The target is a putative LPS biosynthesis related glycosyltransferase from Sphingobacteriaceae: MKHAVEEGNDNILLSIIIATYNAERYIREGLLAVSNNIQAAYEIIIVDGNSQDNTVKIINQLHLDHCHLTSEPDKGIYDAMNKGIMSAKGKWILFLGADDRLLPSFNEILPELQDQHSIYYGNCRNGEHQLGGAFSQARLAKMNLCHQAILYPRQVFEKYKFNLKYPVFADYLLNMQCWGDKAIHKIYVPVDIAYYDMEGYSSTARDPDFIRDKPFFVKKHLGLFIYIKYRFRKFKESRKPGSKFF

The starting design is a minibinder of 68 residues: LKINMDSFDTFEQLLAFIDKVKQKYGLPDDATKDEVWAAAYENGIIIYDDDDEDVDDNSSDWPKFLRE

Structure prediction before any mutation:
């Protein structure tokens, strides 16, 4: 029987970055779910946007091991996420909003994290409903992954960061950049990573700059073949009353 | 005539389809993709992809169209 290597005692597998703002209703349960269930070497990095409610007080009262809190004004959730990246020491990074929840099956992806040039991602679930399956460039041009189901290798953020111009869809832009980068492998793992709330999904009215700019990003990052197919789908959807396609 | 956008095996086949639409219906070389799609529809070409819920037959006519 071989023993585990003991020399990597500061070797954190996963940094969980949690952006908070006025999250007193959610943050206790969210943090306890992480601290009670993760079966790996991890850290929690909480970046609070200078909450005015009891969010910071609740976090401090929990006294969680491996948890680091910074509280200061920010320019939105992606500014908080960019700040958390700067302090992250894990080989992979997972981003959670204060109201996001990991499923117990999340631990099934952890042994798969072997290639530090690879993004690993799985499914989101809400009961019998699943947002899952592999994402080709063609699929990504039409819809985004669930952000809470993506584990980015830290090296991604040596080259990319969240673009604060896009307060809702900066993650979608990052994903297009990654899927267009052949040096980054994208590995689908068919496990349920996180819960998603179908009632709170998508608010295109809050990010008109991304909606306007998305065709340019599809062409730039996913290429002309994917772009032309995307433009056809966009053209067709524009003729459907009530379509929310962008 | 039915054209499935996901039936093209190569980028070159897709471009050949676009060029054929422009040639056949008198569009300029710099016509936008929206103008190309509109011209195709105006002339009775049905364009769809694998995400369309209402299309039962996914056979695509692009090879026949290119020969015309």
């Amino acid at each position: 029987m071989k023993h585990a290597v003991e020399e990597g005692n500061d070797n954190i597998l996963l940094s969980i970055i949690i952006a908070t703002y006025n999250a007193e209703r959610y943050i206790r349960e969210g943090l306890l779910a992480v601290s009670n269930n993760i079966q790996a070497a991890y850290e929690i990095i909480i970046v609070d946007g200078n909450s005015q409610d009891n969010t910071v007080k609740i976090i401090n009262q929990l006294h969680l091991d491996h948890c680091h809190l910074t509280s200061e004004p920010d320019k939105g959730i992606y500014d908080a996420m960019n700040k958390g990246i700067m302090s992250a020491k894990g080989k992979w990074i997972l981003f959670l909003g204060a109201d996001d929840r990991l499923l117990p099956s999340f631990n099934e992806i952890l042994p798969e994290l072997q290639d530090q040039h690879s993004i690993y991602y799985g499914n989101c679930r809400n009961g019998e409903h699943q947002l899952g399956g592999a994402f080709s460039q063609a699929r990504l041009a039409k819809m985004n992954l669930c952000h809470q189901a993506i584990l980015y290798p830290r090296q991604v953020f040596e080259k990319y960061k969240f673009n604060l111009k896009y307060p809702v869809f900066a993650d979608y832009l990052l994903n297009m950049q990654c899927w267009g980068d052949k040096a980054i492998h994208k590995i689908y793992v068919p496990v349920d990573i996180a819960y998603y709330d179908m009632e709170g999904y998508s608010s295109t009215a809050r990010d008109p700059d991304f909606i306007r700019d998305k065709p340019f990003f599809v062409k730039k990052h996913l290429g002309l073949f994917i772009y032309i197919k995307y433009r056809f789908r966009k053209f067709k959807e524009s003729r459907k009353p009530g379509s929310k396609f962008f | 005539l039915k054209i499935n956008m996901d039936s093209f095996d190569t980028f070159e086949q897709l471009l050949a389809f676009i060029d054929k639409v422009k040639q056949k219906y008198g569009l300029p070389d710099d016509a936008t993709k929206d103008e190309v799609w509109a011209a195709a529809y105006e002339n009775g070409i049905i364009i769809y992809d694998d995400d369309d819920e209402d299309v039962d037959d996914n056979s695509s006519d692009w090879p026949k169209f290119l020969r015309e």

The site is a helical surface where target residues L224, F225, I228, F232 and F235 form a hydrophobic patch, accompanied by the basic K142, K229, R231, R233 and K236. The binder covers the patch mainly with two helices and a strand, while an acidic loop carrying D49, D51 and D52 meets several of the positive charges.

All structures and binding changes here are computed, not measured in the laboratory. Each step mutates the template, meaning the best design so far, and is compared with it.

## Step 1: D19N

Binder D19, in the first helix, has no lasting contact with the target. With D19N, the binder is predicted to grip about as well as before. The asparagine also stays clear of the target, which probably explains why the lost charge matters little. The template is unchanged.

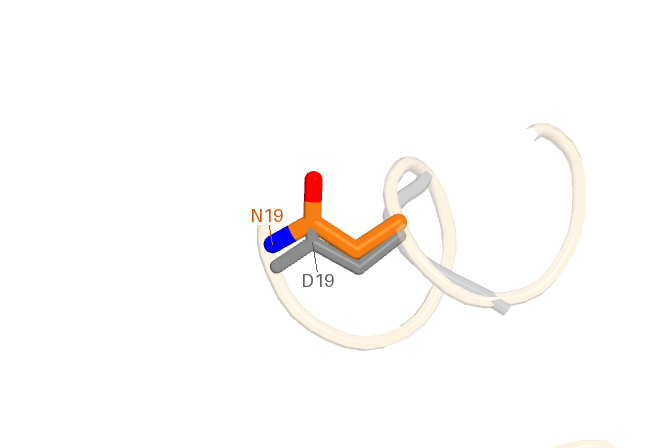
D19N, with no target residue near enough to draw; close-ups show old side chains in gray, new ones in orange and target residues in blue. In every panel, a dashed line is a polar contact in that particular model; some don't hold up in repeat predictions, and the text doesn't count them.

## Step 2: A38V+D52W

Binder A38, in the second helix, rests against target F235, and D52 forms a salt bridge with target K236. The predicted effect of A38V+D52W is impaired binding, and the pair is dropped. The variant cannot be placed reliably on the target. Losing the salt bridge or adding bulk could be responsible, but the two mutations cannot be separated.

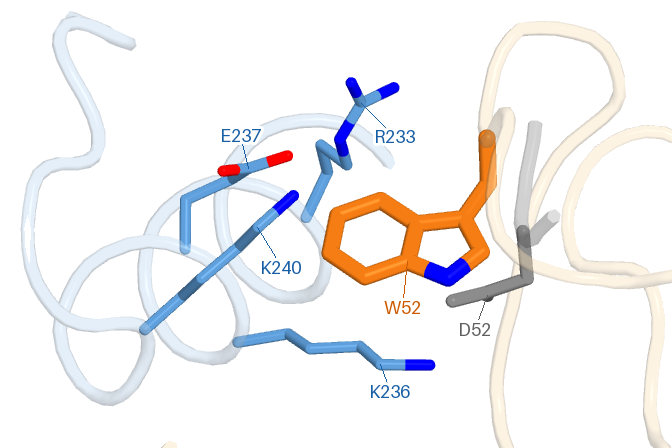
D52W beside target R233, K236, E237 and K240.

## Step 3: Y48F+D52S

Binder Y48, in the second strand, grazes target F232 and K236, the lysine that pairs with D52. Compared with the template, Y48F+D52S has worse predicted binding and is set aside. Its position on the target is uncertain. This step and the previous one both remove D52, suggesting that its charge is useful, although neither tests it alone.

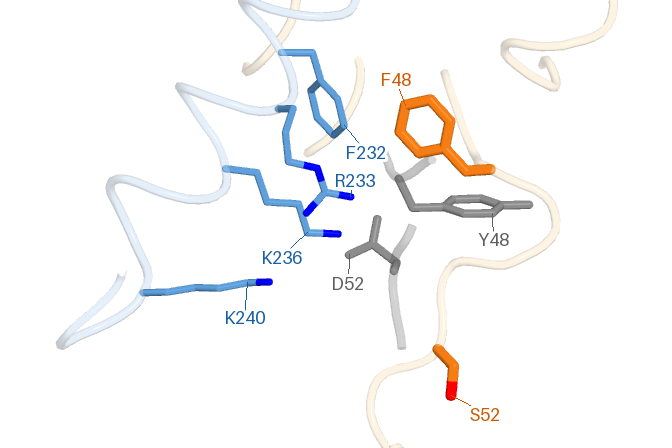
Y48F+D52S laid onto the template's pose, with target F232, R233, K236 and K240.

## Step 4: I47L

Binder I47, in the second strand, lies against target F232. I47L boosts predicted binding and enters the template. Leucine keeps the F232 contact and gains a backbone hydrogen bond to target K236, while binder M5 loses contact with target K229. Moving the side chain's branch away from the backbone may let the strand settle more closely.

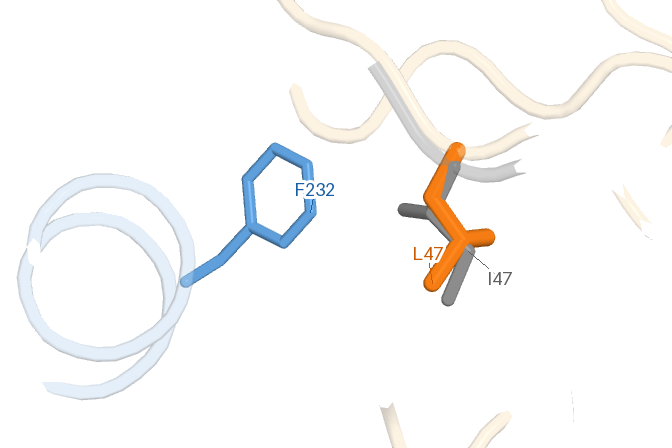
I47L beside target F232.

## Step 5: D6E

Binder D6 sits in a loop and only brushes target K229. With D6E, the binder is expected to grip far less well, so D6 stays. No dependable bound arrangement emerges, and the faint original contact does not explain why one extra methylene costs so much.

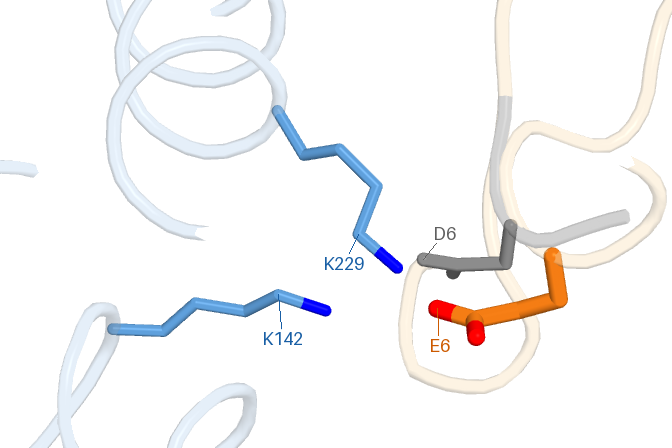
D6E with target K142 and K229.

## Step 6: F11L

Binder F11, in the first helix, contacts target L224, F225 and I228. The prediction for F11L is a large improvement, and the mutation is carried forward. Leucine retains L224 and F225 but gives up I228. A smaller aliphatic side chain may seat the helix better than the rigid ring does, even though it reaches less of the patch.

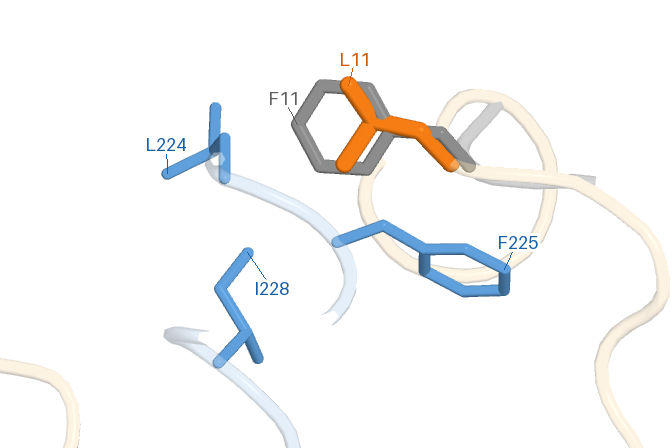
F11L with target L224, F225 and I228.

## Step 7: D34I

Binder D34, in the second helix, forms a salt bridge with target R231 and touches F235. The modelled binding of D34I is judged worse than the template's, so the aspartate is kept. Isoleucine still meets F235 but cannot pair with R231, the likely source of the loss.

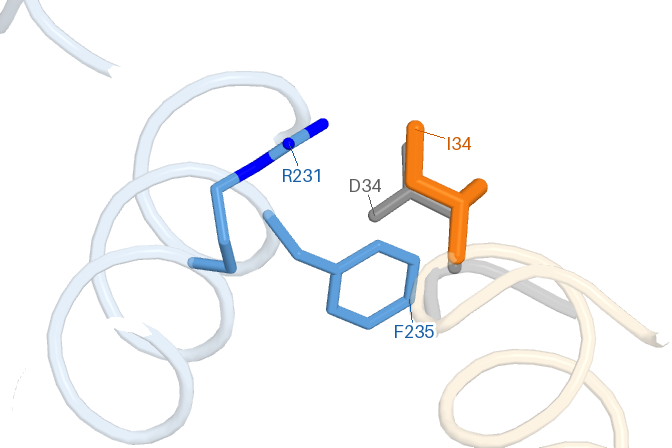
D34I with target R231 and F235.

## Step 8: D9E+Y41M

Binder D9, in a loop, skims target F225, while Y41 in the second helix has no persistent target contact. D9E+Y41M strengthens predicted binding, and both mutations join the template. E9 remains marginal, M41 lightly touches target F235, and binder D51 gains a salt bridge with target R233. A small adjustment across the interface may be responsible, but this step alone credits neither mutation.

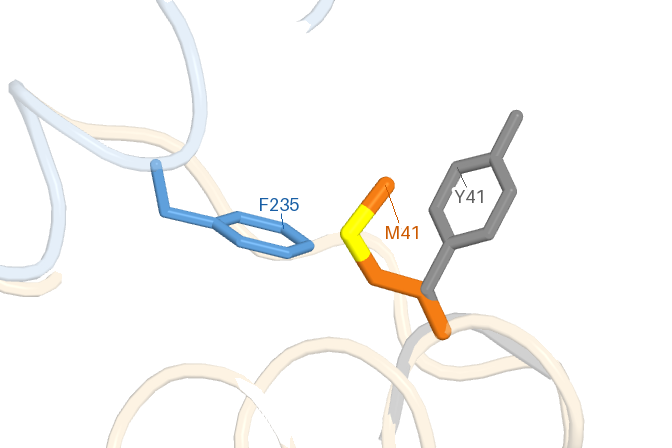
Y41M beside target F235.

## Step 9: L47W

Binder L47 contacts target F232 and makes the backbone hydrogen bond to K236. With L47W, the predicted grip is far weaker, and leucine stays. Tryptophan keeps both interactions and also lies against target F235 and K236, but the binder shifts. New contacts appear elsewhere, while binder I18 and W37 leave target I228 and binder D49 leaves F232. The large ring probably gains its contacts at the expense of the central packing.

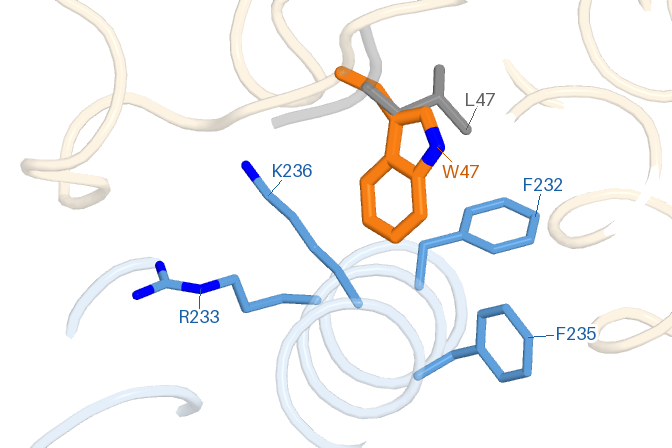
L47W, with the template laid onto the new pose, and target F232, R233, F235 and K236.

## Step 10: K33R+L47S

Binder K33, in the second helix, leans on target I228, and L47 engages F232 and K236. The forecast for K33R+L47S is a severe impairment, so neither is kept. The variant has no trustworthy placement. Serine is plausibly too small and polar to cover F232, though the arginine may contribute.

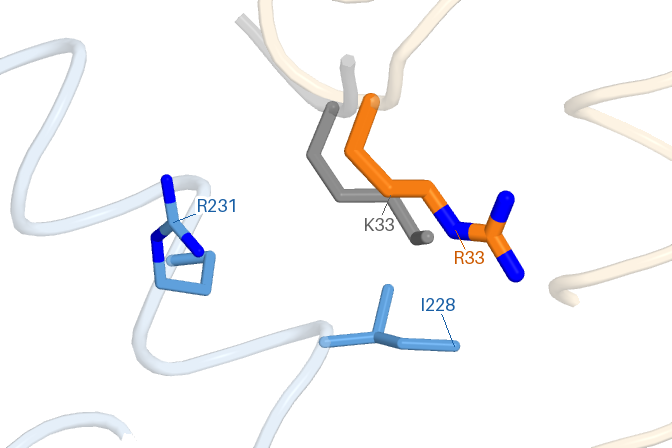
K33R with target I228 and R231.

## Step 11: D6E+L47I

Binder D6 lies just within reach of target K229, while L47 meets F232 and K236. Against the template, D6E+L47I has far worse computed binding and is discarded. E6 forms a salt bridge with K229, but I47 lacks the backbone hydrogen bond and the binder shifts. Despite other new contacts, binder D49, D51 and D52 all lose their salt bridges to target R233, a probable cost. Both E6 and I47 are disfavored in earlier single comparisons, so both may contribute.

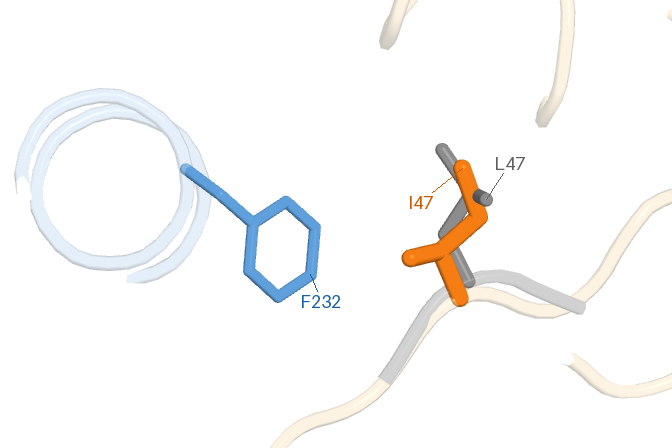
L47I beside target F232.

## Step 12: E9L+A38Q

In the template, binder E9 and A38 make only glancing contact with target F225 and F235, respectively. E9L+A38Q leaves predicted binding about where it is, and the template stands. L9 remains peripheral, and Q38 forms a hydrogen bond with target R239. Such a bond may do little more than replace bonds to water.

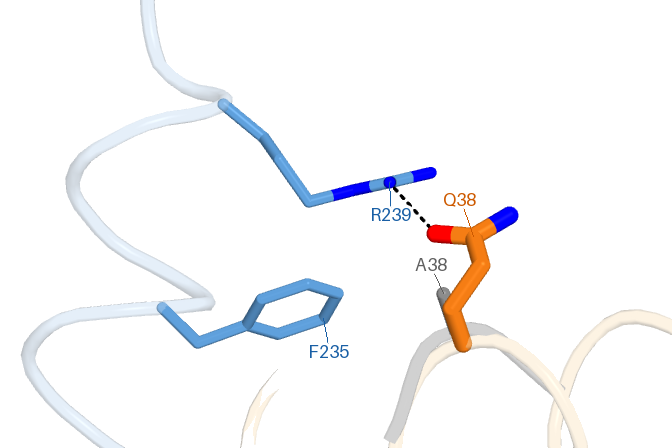
A38Q with target F235 and R239.

## Step 13: M5D+T10M

Both binder positions lie in a loop, with M5 against target F232 and T10 grazing F225. With M5D+T10M, the binder is predicted to hold far more weakly, and the pair is rejected. Its bound position is unresolved. Replacing a hydrophobic partner of F232 with a charge is a plausible cause, but T10M cannot be excluded.

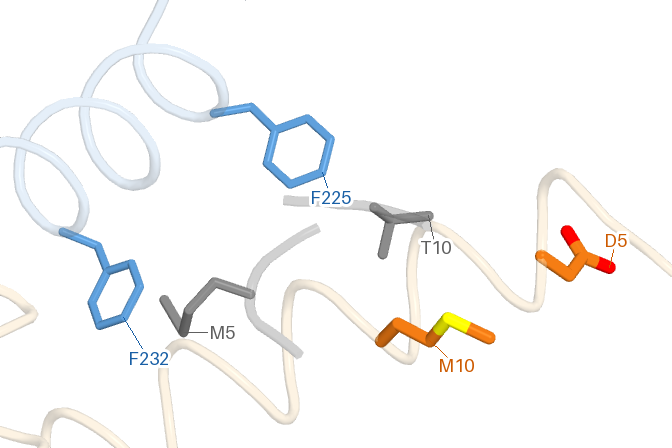
M5D+T10M laid onto the template's pose, with target F225 and F232.

## Step 14: W37V

Binder W37, in the second helix, spans target I228, F232 and F235. The expected result of W37V is a large impairment, so tryptophan remains. Valine touches both phenylalanines but misses I228. Although contacts form elsewhere, binder L47 and D49 lose F232, and D51 loses target R233. The broad indole ring appears to support the surrounding interface as well as cover the patch.

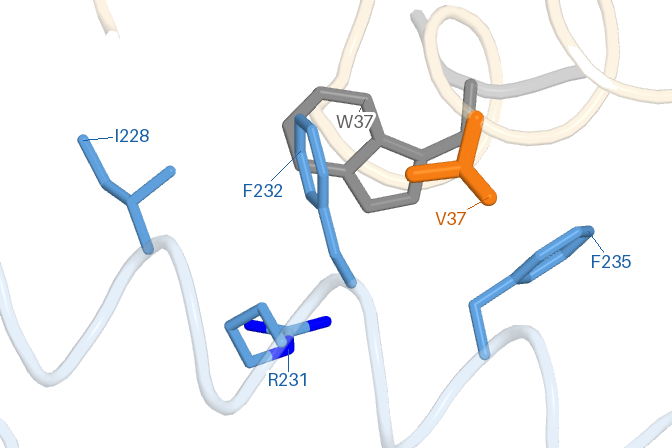
W37V with target I228, R231, F232 and F235.

## Step 15: E9D

Binder E9 lightly touches target F225, and E9D restores the starting residue. Its predicted binding is judged equivalent to that of the template, which keeps E9. Aspartate makes the same faint contact. Because this variant retains M41, the gain in step 8 probably comes from Y41M.

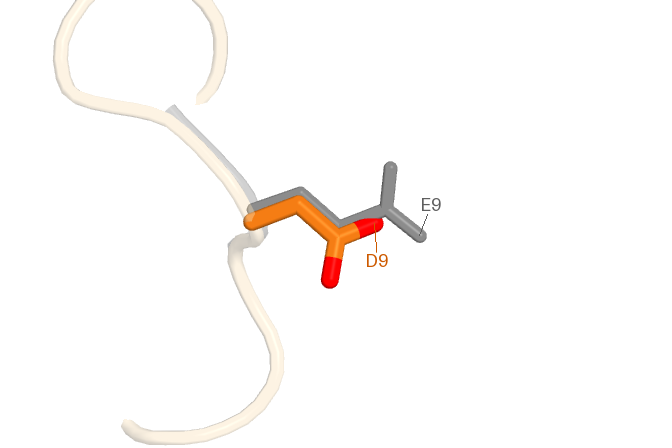
E9D, with no target residue near enough to draw.

## Step 16: L47W+Y48W

Binder L47 engages target F232 and K236, both of which Y48 only brushes. L47W+Y48W sharply reduces predicted binding and is not adopted. No reliable complex is obtained. L47W is damaging alone and could account for the loss, leaving the effect of Y48W unknown.

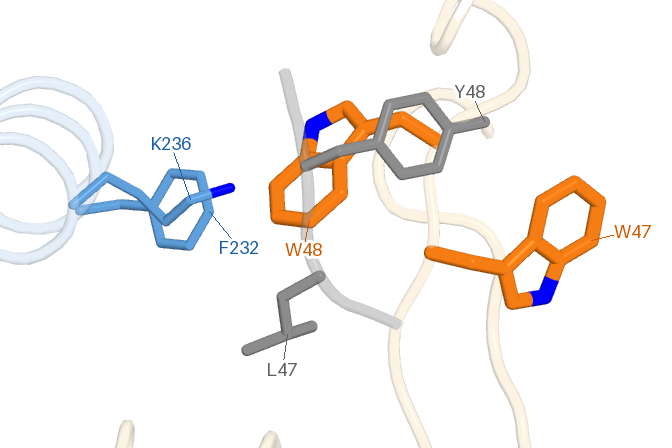
L47W+Y48W laid onto the template's pose, with target F232 and K236.

## The final design and the target's preferences

The best design carries D9E+F11L+Y41M+I47L and is predicted to bind far better than the start, with a confidently modelled interface: LKINMDSFETLEQLLAFIDKVKQKYGLPDDATKDEVWAAAMENGIILYDDDDEDVDDNSSDWPKFLRE

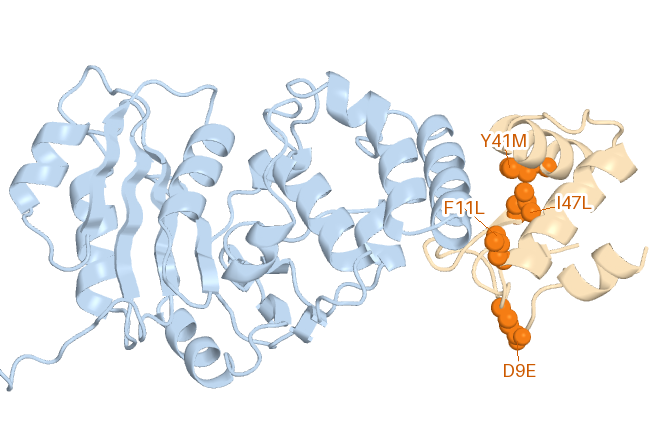
The final complex, with the target in pale blue, the binder in pale orange and side chains that differ from the start as orange spheres.

The predictions favor hydrophobic side chains sized to their part of the patch. Leucine suits binder position 11, against target L224 and F225, while tryptophan suits position 37, across I228, F232 and F235. Position 47 does best with leucine, which combines F232 packing with a backbone hydrogen bond to K236, and methionine appears preferable to tyrosine at 41. Binder M5, F8, L14, I18 and K33 complete the covering, though none is tested alone.

Around the patch, the predictions favor acidic binder residues: D34 for target R231, and D49, D51 and D52 for the cluster of K142, R233 and K236. Binder positions 9 and 19 tolerate the changes tried. The predictions argue against lengthening D6 to glutamate, shrinking W37, putting tryptophan or isoleucine at 47, or giving up the established salt bridges, even when new contacts appear in exchange.